# A helical minibinder against a YgaB-like protein

A lone tryptophan sits midway along the first helix of the target, a YgaB-like protein from Bacillaceae, among leucines, glutamines and charged side chains. The sequence used here may be one domain of the protein.

Target: MDKETEEQLAFLKEQLEWSKQQAILLEKIEIKLHQMKEIAEYVQDVELSAHEIDDLNQQFQTLQQEVASLQRELHSTVIH

Starting design, a 91-residue minibinder: MKSSKELSDELFSILEENMENAIKVFEELAKKNEELKEVAEEIIAQIRKEKRVLERAKEKYKDSPIFIKLLELKGGFFSRQKEAAKKILNN

Modelled complex:
């Protein structure tokens, strides 16, 4: 295998690994966004006590923080 | 003014085009260089997997801001795959 092909192979292996890491992060973000949507719809559609609303708002805020952290990781990931 | 559906359809169409273009370039690379074929095919499989994920998300979230957010986040992913493919093929 010549040197140019070795360099191209190494680059493609790095691209493949990056792709897999990005896909994992995007999947985690989607799951959390879906959970946030479910909370928002439940609060809108169901008669809830002040305590129940406070608990759900806390869950929503935690999910927001987790998405923000994952989004930072998504944008900071570089192919080596 | 564009509706949420119109914006999501436009963004989805752009991403789909980028995915298909990247697949074509990696398919051409796999034909030209047997030593790169296996890795190129793995990348194509990953792109197709992500395309299926996006298609399911479109059906699941089509009336929700979630789909637009997902399209925005995935935009960089597919754009970068297209550029990586072009760099290898044109080199």
């Amino acid at each position: 295998m010549d040197k140019e092909t070795e360099e191209q192979l190494a680059f493609l292996k790095e691209q493949l690994e990056w792709s897999k890491q990005q896909a994992i992060l995007l999947e985690k973000i989607e799951i959390k966004l879906h959970q946030m949507k479910e909370i928002a719809e439940y609060v809108q559609d169901v008669e809830l006590s002040a305590h129940e609303i406070d608990d759900l708002n806390q869950q929503f805020q935690t999910l927001q923080q987790e998405v923000a952290s994952l989004q930072r990781e998504l944008h900071s990931t570089v192919i080596h | 003014m564009k509706s949420s559906k119109e914006l999501s359809d436009e963004l989805f169409s752009i991403l789909e085009e980028n995915m298909e273009n990247a697949i074509k370039v990696f398919e051409e690379l796999a034909k030209k260089n047997e030593e790169l074929k296996e890795v190129a095919e793995e990348i194509i499989a990953q792109i197709r997997k992500e395309k299926r994920v996006l298609e399911r998300a479109k059906e699941k979230y089509k009336d929700s801001p979630i789909f637009i957010k997902l399209l925005e986040l995935k935009g960089g992913f597919f754009s970068r795959q297209k550029e990586a493919a072009k760099k290898i093929l044109n080199n």

The binder lays its second and third helices along this surface, which includes the tryptophan, W18. Nothing here has been tested at the bench: the structures and all changes in binding are a model's predictions. Each variant is made from the running best and compared with it, and every mutation is in the binder.

## The target's N-terminal stretch

The first variant is N91→K, at the binder's last residue, where asparagine only grazes the target's E4 and Q8. Predicted binding is unchanged, and the starting design remains the running best. Lysine is just as loosely engaged, probably because a mobile chain end gains little from a nearby opposite charge.

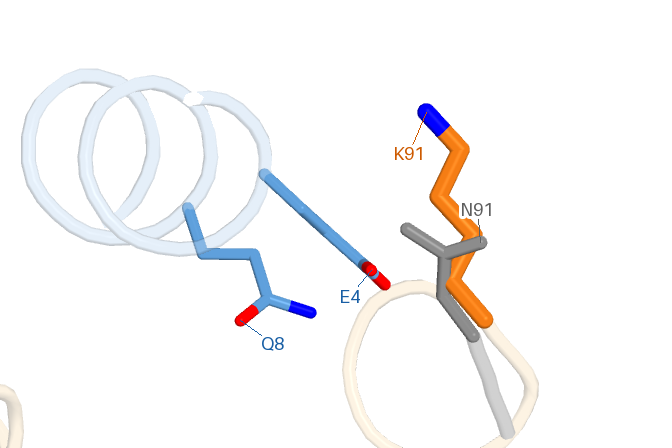
N91→K beside E4 and Q8, with the old side chain in gray, the new one in orange and target residues in blue. Dashes in these pictures mark polar contacts in a single prediction; a bond that most other predictions lack is treated as absent in the text.

I43→T alters a helix 2 residue that rests against the target's L12 and L16. Predicted affinity increases, and this becomes the running best. Threonine hardly reaches L16, but the binder's Q46 now meets L16 and K20, while its I88 loses the target's F11. A smaller side chain may let the helices settle differently, though the contacts do not fully explain the gain.

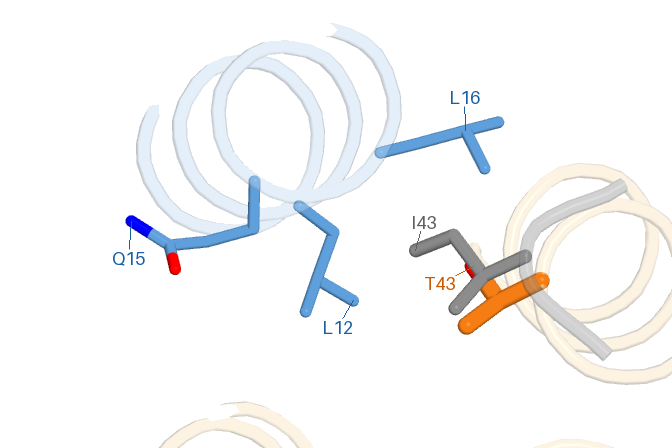
I43→T with the target's L12, Q15 and L16.

L36→G removes a helix 2 side chain lodged against the target's Q8, L9 and L12. Predicted binding is sharply reduced. Glycine keeps only a faint contact with L9, although the binder's F26 now reaches L12. The mutation probably leaves a hollow in a hydrophobic patch, and glycine also tends to destabilize helices.

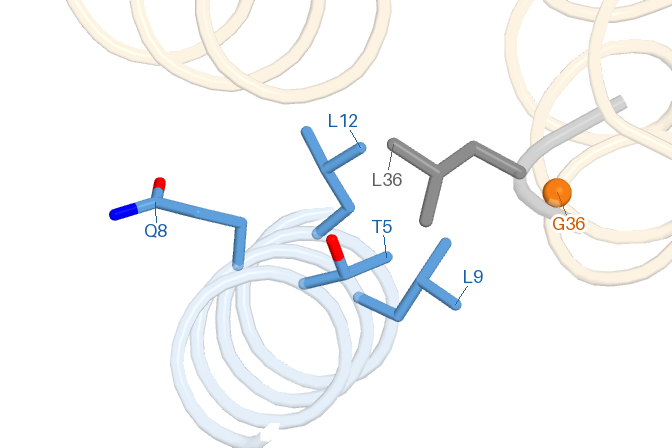
L36→G with the target's T5, Q8, L9 and L12.

## Along the target's first helix

E50→D shortens a helix 2 glutamate that lies against the target's A23. The variant comes out behind in the prediction. Aspartate has the same charge but scarcely touches A23, suggesting that reach matters here; its lower helix propensity may also contribute.

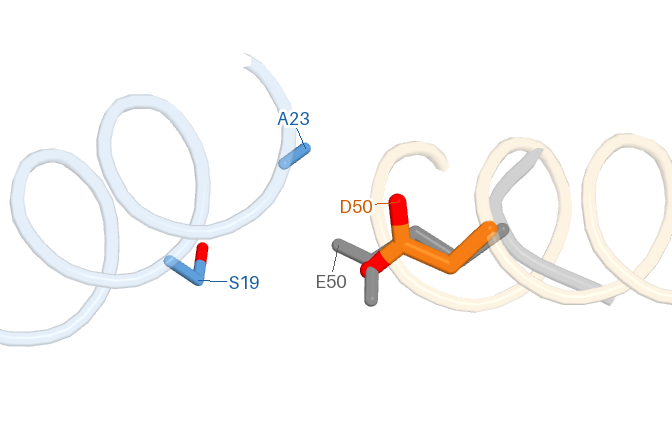
E50→D near the target's S19 and A23.

The next variant combines N33→K and Y61→F. The loop asparagine brushes the target's Q8, while the helix 2 tyrosine lies against E30 and H34 and hydrogen-bonds to E30. Predicted binding is improved, and both mutations are carried forward.

The binder's K33 hydrogen-bonds to the target's T5 and Q8. F61 gives up the hydrogen bond but contacts the target's E30, L33, H34 and K37, and nearby the binder's S64, I66 and L70 gain contacts with K37, M36 and L33, respectively. Either the new polar contacts or the broader packing could be responsible, since neither mutation is tested alone.

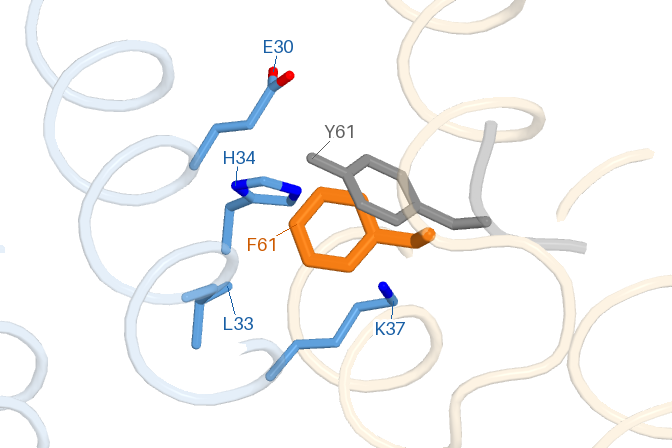
Y61→F among the target's E30, L33, H34 and K37.

F77→E puts a charge in helix 3, where the phenyl ring sits among the target's W18, S19, Q22 and L26. This is a far poorer predicted binder. Glutamate retains W18 and Q22 but loses S19 and L26. A carboxylate is costly to bury and probably cannot replace the ring's flat, nonpolar surface.

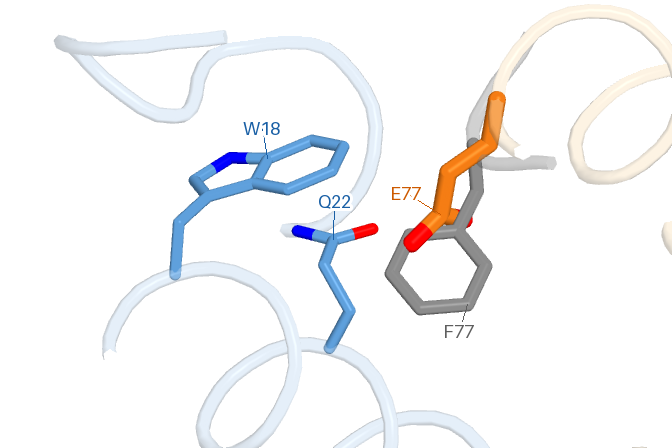
F77→E beside the target's W18 and Q22, with the old binder laid onto the new pose.

## Around the target's E30

K60→L replaces a helix 2 lysine that forms a salt bridge with the target's E30. Predicted affinity decreases steeply. Leucine leans on the target's H34 instead, and neighboring binder residues lose contacts with L33, M36 and K37. The charge pair likely helps hold this end of the interface in register.

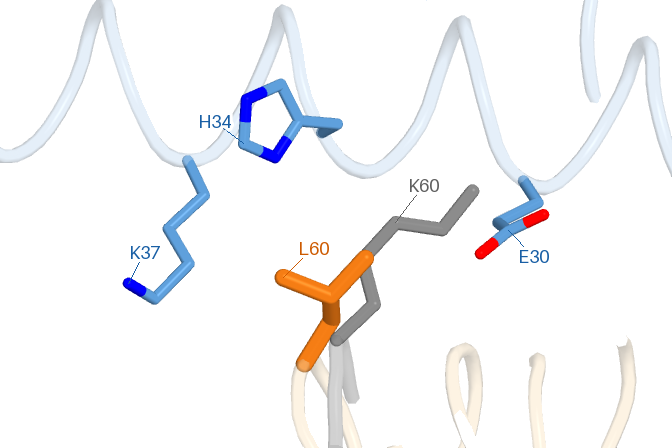
K60→L with the target's E30, H34 and K37, the old binder overlaid on the new pose.

A57→L enlarges a helix 2 residue that only just reaches the target's E30. Predicted binding is reduced. Leucine does press against E30, but the binder's F61 loses that residue, and its S64 and I66 lose K37 and M36. The added bulk seems to displace existing contacts.

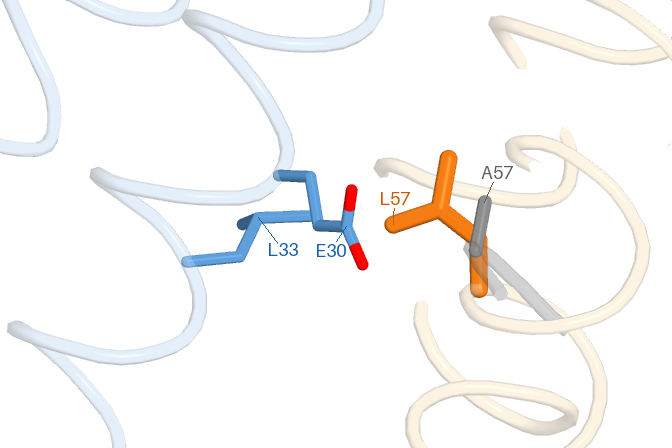
A57→L near the target's E30 and L33, with the old binder superimposed on the new pose.

L70→F changes a helix 3 leucine resting on the target's E30 and L33. Predicted affinity is about the same, so leucine stays. The ring keeps both partners, while contacts elsewhere are both gained and lost. This position appears to accept either hydrophobic shape.

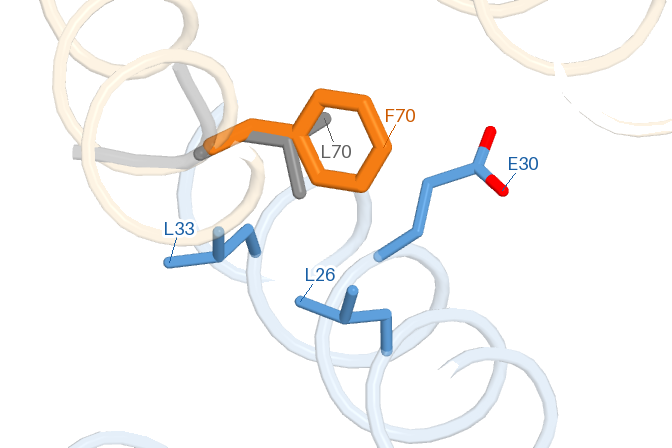
L70→F with the target's L26, E30 and L33.

## From the target's F11 to S19

K87→S trims a helix 3 lysine that skims the target's F11. Predicted binding is essentially unchanged, and the mutation is not kept. Serine is equally marginal, as expected at the rim of an interface, and the binder's I88 loses F11 at no evident cost.

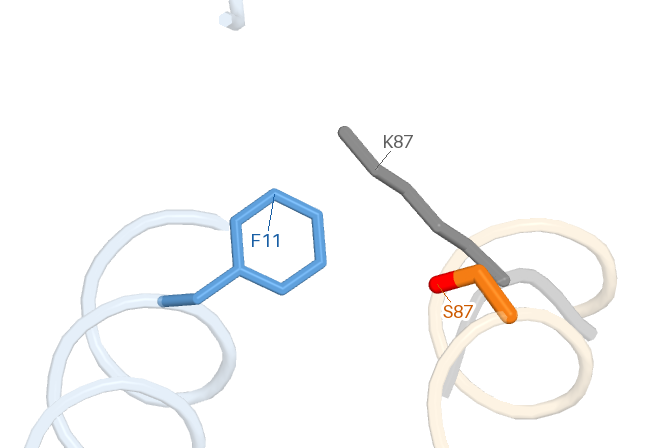
K87→S beside the target's F11.

Q81→R lengthens a helix 3 residue that lies against the target's S19. The variant comes out ahead in the prediction and becomes the running best. Arginine hydrogen-bonds to S19; the binder's E50 also regains A23, while its A84 loses Q15. A long hydrogen-bond donor plausibly suits the serine hydroxyl, turning a simple contact into a directional one.

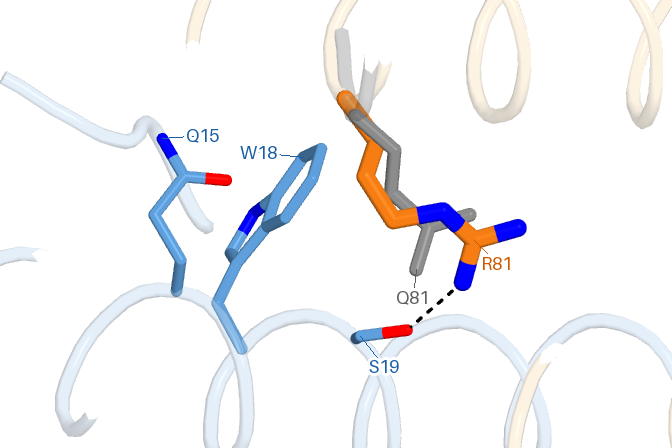
Q81→R with the target's Q15, W18 and S19.

## Between the target's helices

L73→Y and I88→M are made together in helix 3. The leucine contacts the target's I29, Q71 and L74, and the isoleucine its Q8, F11 and L12. Predicted binding is greatly reduced. Methionine keeps the isoleucine's partners, whereas tyrosine leaves I29 and Q71, lies against the target's L74 and H75, and hydrogen-bonds to the L74 backbone. That shift makes tyrosine the likelier cause, but the two effects cannot be separated.

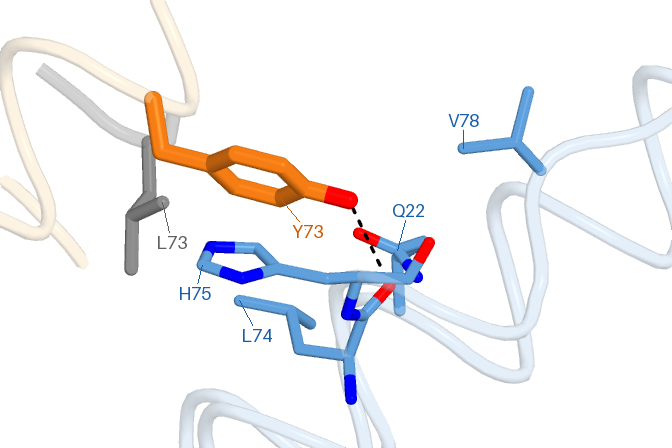
L73→Y with the target's Q22, L74, H75 and V78, the old binder laid onto the new pose.

Another variant pairs L73→Y with I66→V. The leucine has the same partners as before, and the isoleucine, also in helix 3, lies against the target's L33, M36 and K37. It falls far behind in the prediction. Valine keeps L33 but trades M36 and K37 for the target's V67 and Q71, with a backbone hydrogen bond to Q71. Tyrosine again moves to the target's L74 and H75, hydrogen-bonding to Q22 and the L74 backbone.

Both pairs share the tyrosine, which suggests, without isolating it, that the ring is too large for the leucine's place. The new hydrogen bonds do not make up the loss.

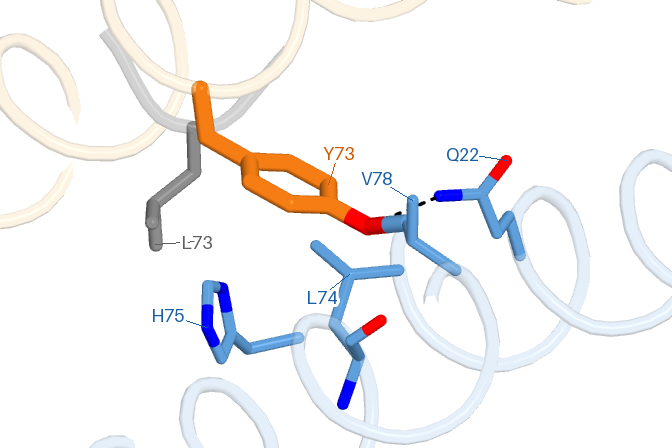
L73→Y in the variant with I66→V, showing the target's Q22, L74, H75 and V78, with the old binder overlaid on the new pose.

## Around the target's L26

V53→I adds a methylene to a helix 2 residue in slight contact with the target's E27 and E30. Predicted affinity decreases markedly. Isoleucine rests on E27, while the binder's S64 and I66 lose K37, and I66 also loses M36. The extra bulk may wedge the helices apart, although the contacts hardly account for so large an effect.

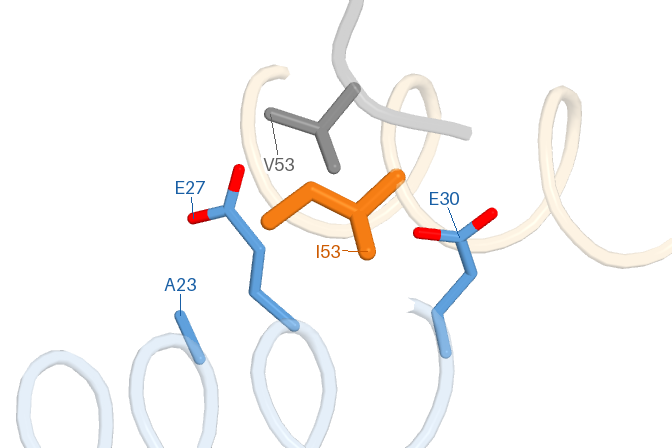
V53→I near the target's A23, E27 and E30.

K74→H replaces a helix 3 lysine that lies across the target's L26. The result is a much poorer predicted binder. Histidine still touches L26, but farther along the binder's K60 loses a backbone hydrogen bond to K37 and its I66 loses M36. The local contact offers no explanation; lysine's flexible aliphatic stem or its charge may matter.

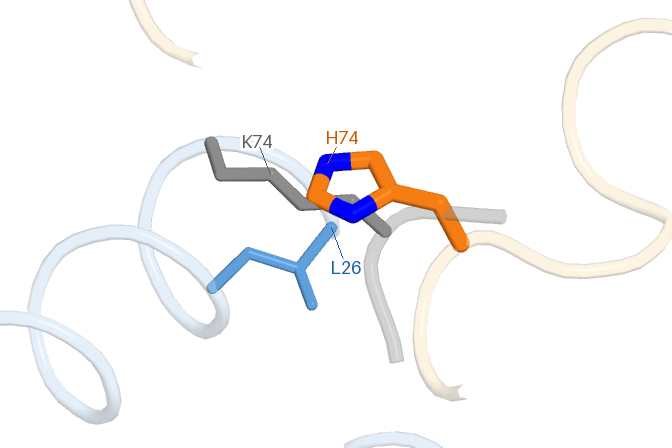
K74→H against the target's L26.

## The target's aromatic residues

F77→W enlarges the binder ring that contacts the target's W18, S19, Q22 and L26. Predicted binding is strongly reduced. Tryptophan reaches the target's L74 and keeps W18 and Q22, but loses S19 and L26, just as glutamate does. Together the two variants suggest that the site selects for phenylalanine's size and shape, and that aromaticity alone is insufficient.

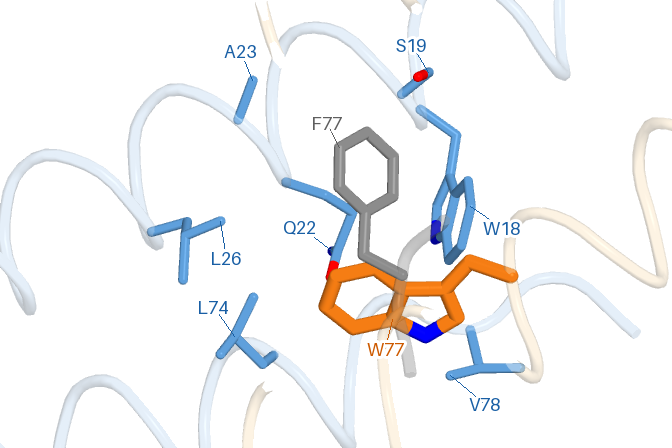
F77→W among the target's W18, S19, Q22, A23, L26, L74 and V78.

L89→F changes a helix 3 residue with no lasting target contact. Predicted affinity decreases by a wide margin. Phenylalanine meets the target's Q8, F11 and L12, the patch served by the binder's I88, while distant contacts with L33, M36 and K37 are lost. The ring may tilt the binder or disturb its own packing.

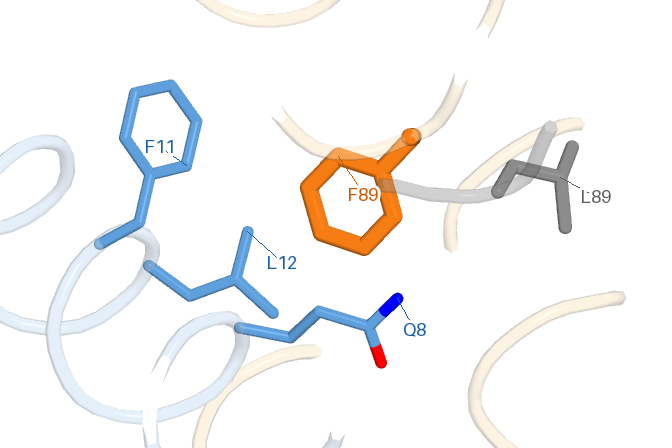
L89→F with the target's Q8, F11 and L12, the old binder superimposed on the new pose.

## What the target wants from a binder

The overall best design carries N33→K, I43→T, Y61→F and Q81→R. It is a far better predicted binder than the starting design, and its interface is modelled with confidence.

Final design: MKSSKELSDELFSILEENMENAIKVFEELAKKKEELKEVAEETIAQIRKEKRVLERAKEKFKDSPIFIKLLELKGGFFSRRKEAAKKILNN

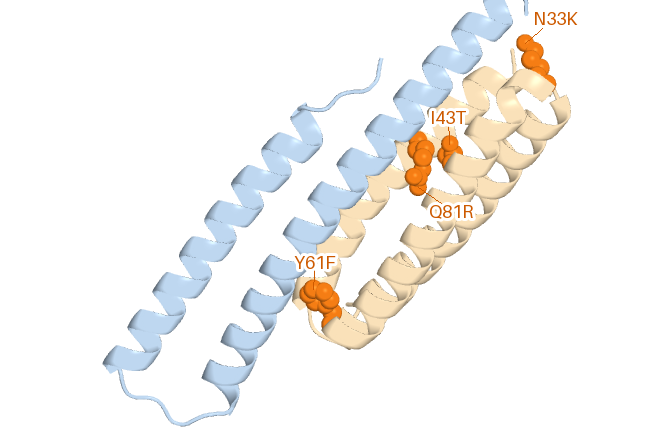
The final complex, with the target in pale blue, the binder in pale orange and side chains that differ from the start as orange spheres.

The predictions favor fitted nonpolar side chains along the interface: binder L36 against the target's L9 and L12, and F77 between its W18 and L26. On less direct evidence, they favor leucine at binder position 73, against the target's I29 and L74. Binder V39, I66 and I88 extend this packing, and position 70 accepts leucine or phenylalanine.

Long polar side chains are preferred alongside: binder K60 for the target's E30, R81 for S19, K74 over L26 and E50 against A23. Binder K33 and F61 are favored as a pair, and threonine is preferred to isoleucine at 43. Binder positions 87 and 91 are indifferent to the changes tried.

The predictions argue against hollowing out position 36, placing a negative charge at 77, breaking the salt bridge at 60, and adding bulk at 53, 57, 77, 89 and probably 73. A new local contact often comes with lost packing on the target's L33, M36 and K37, so a mutation is best judged across the whole interface.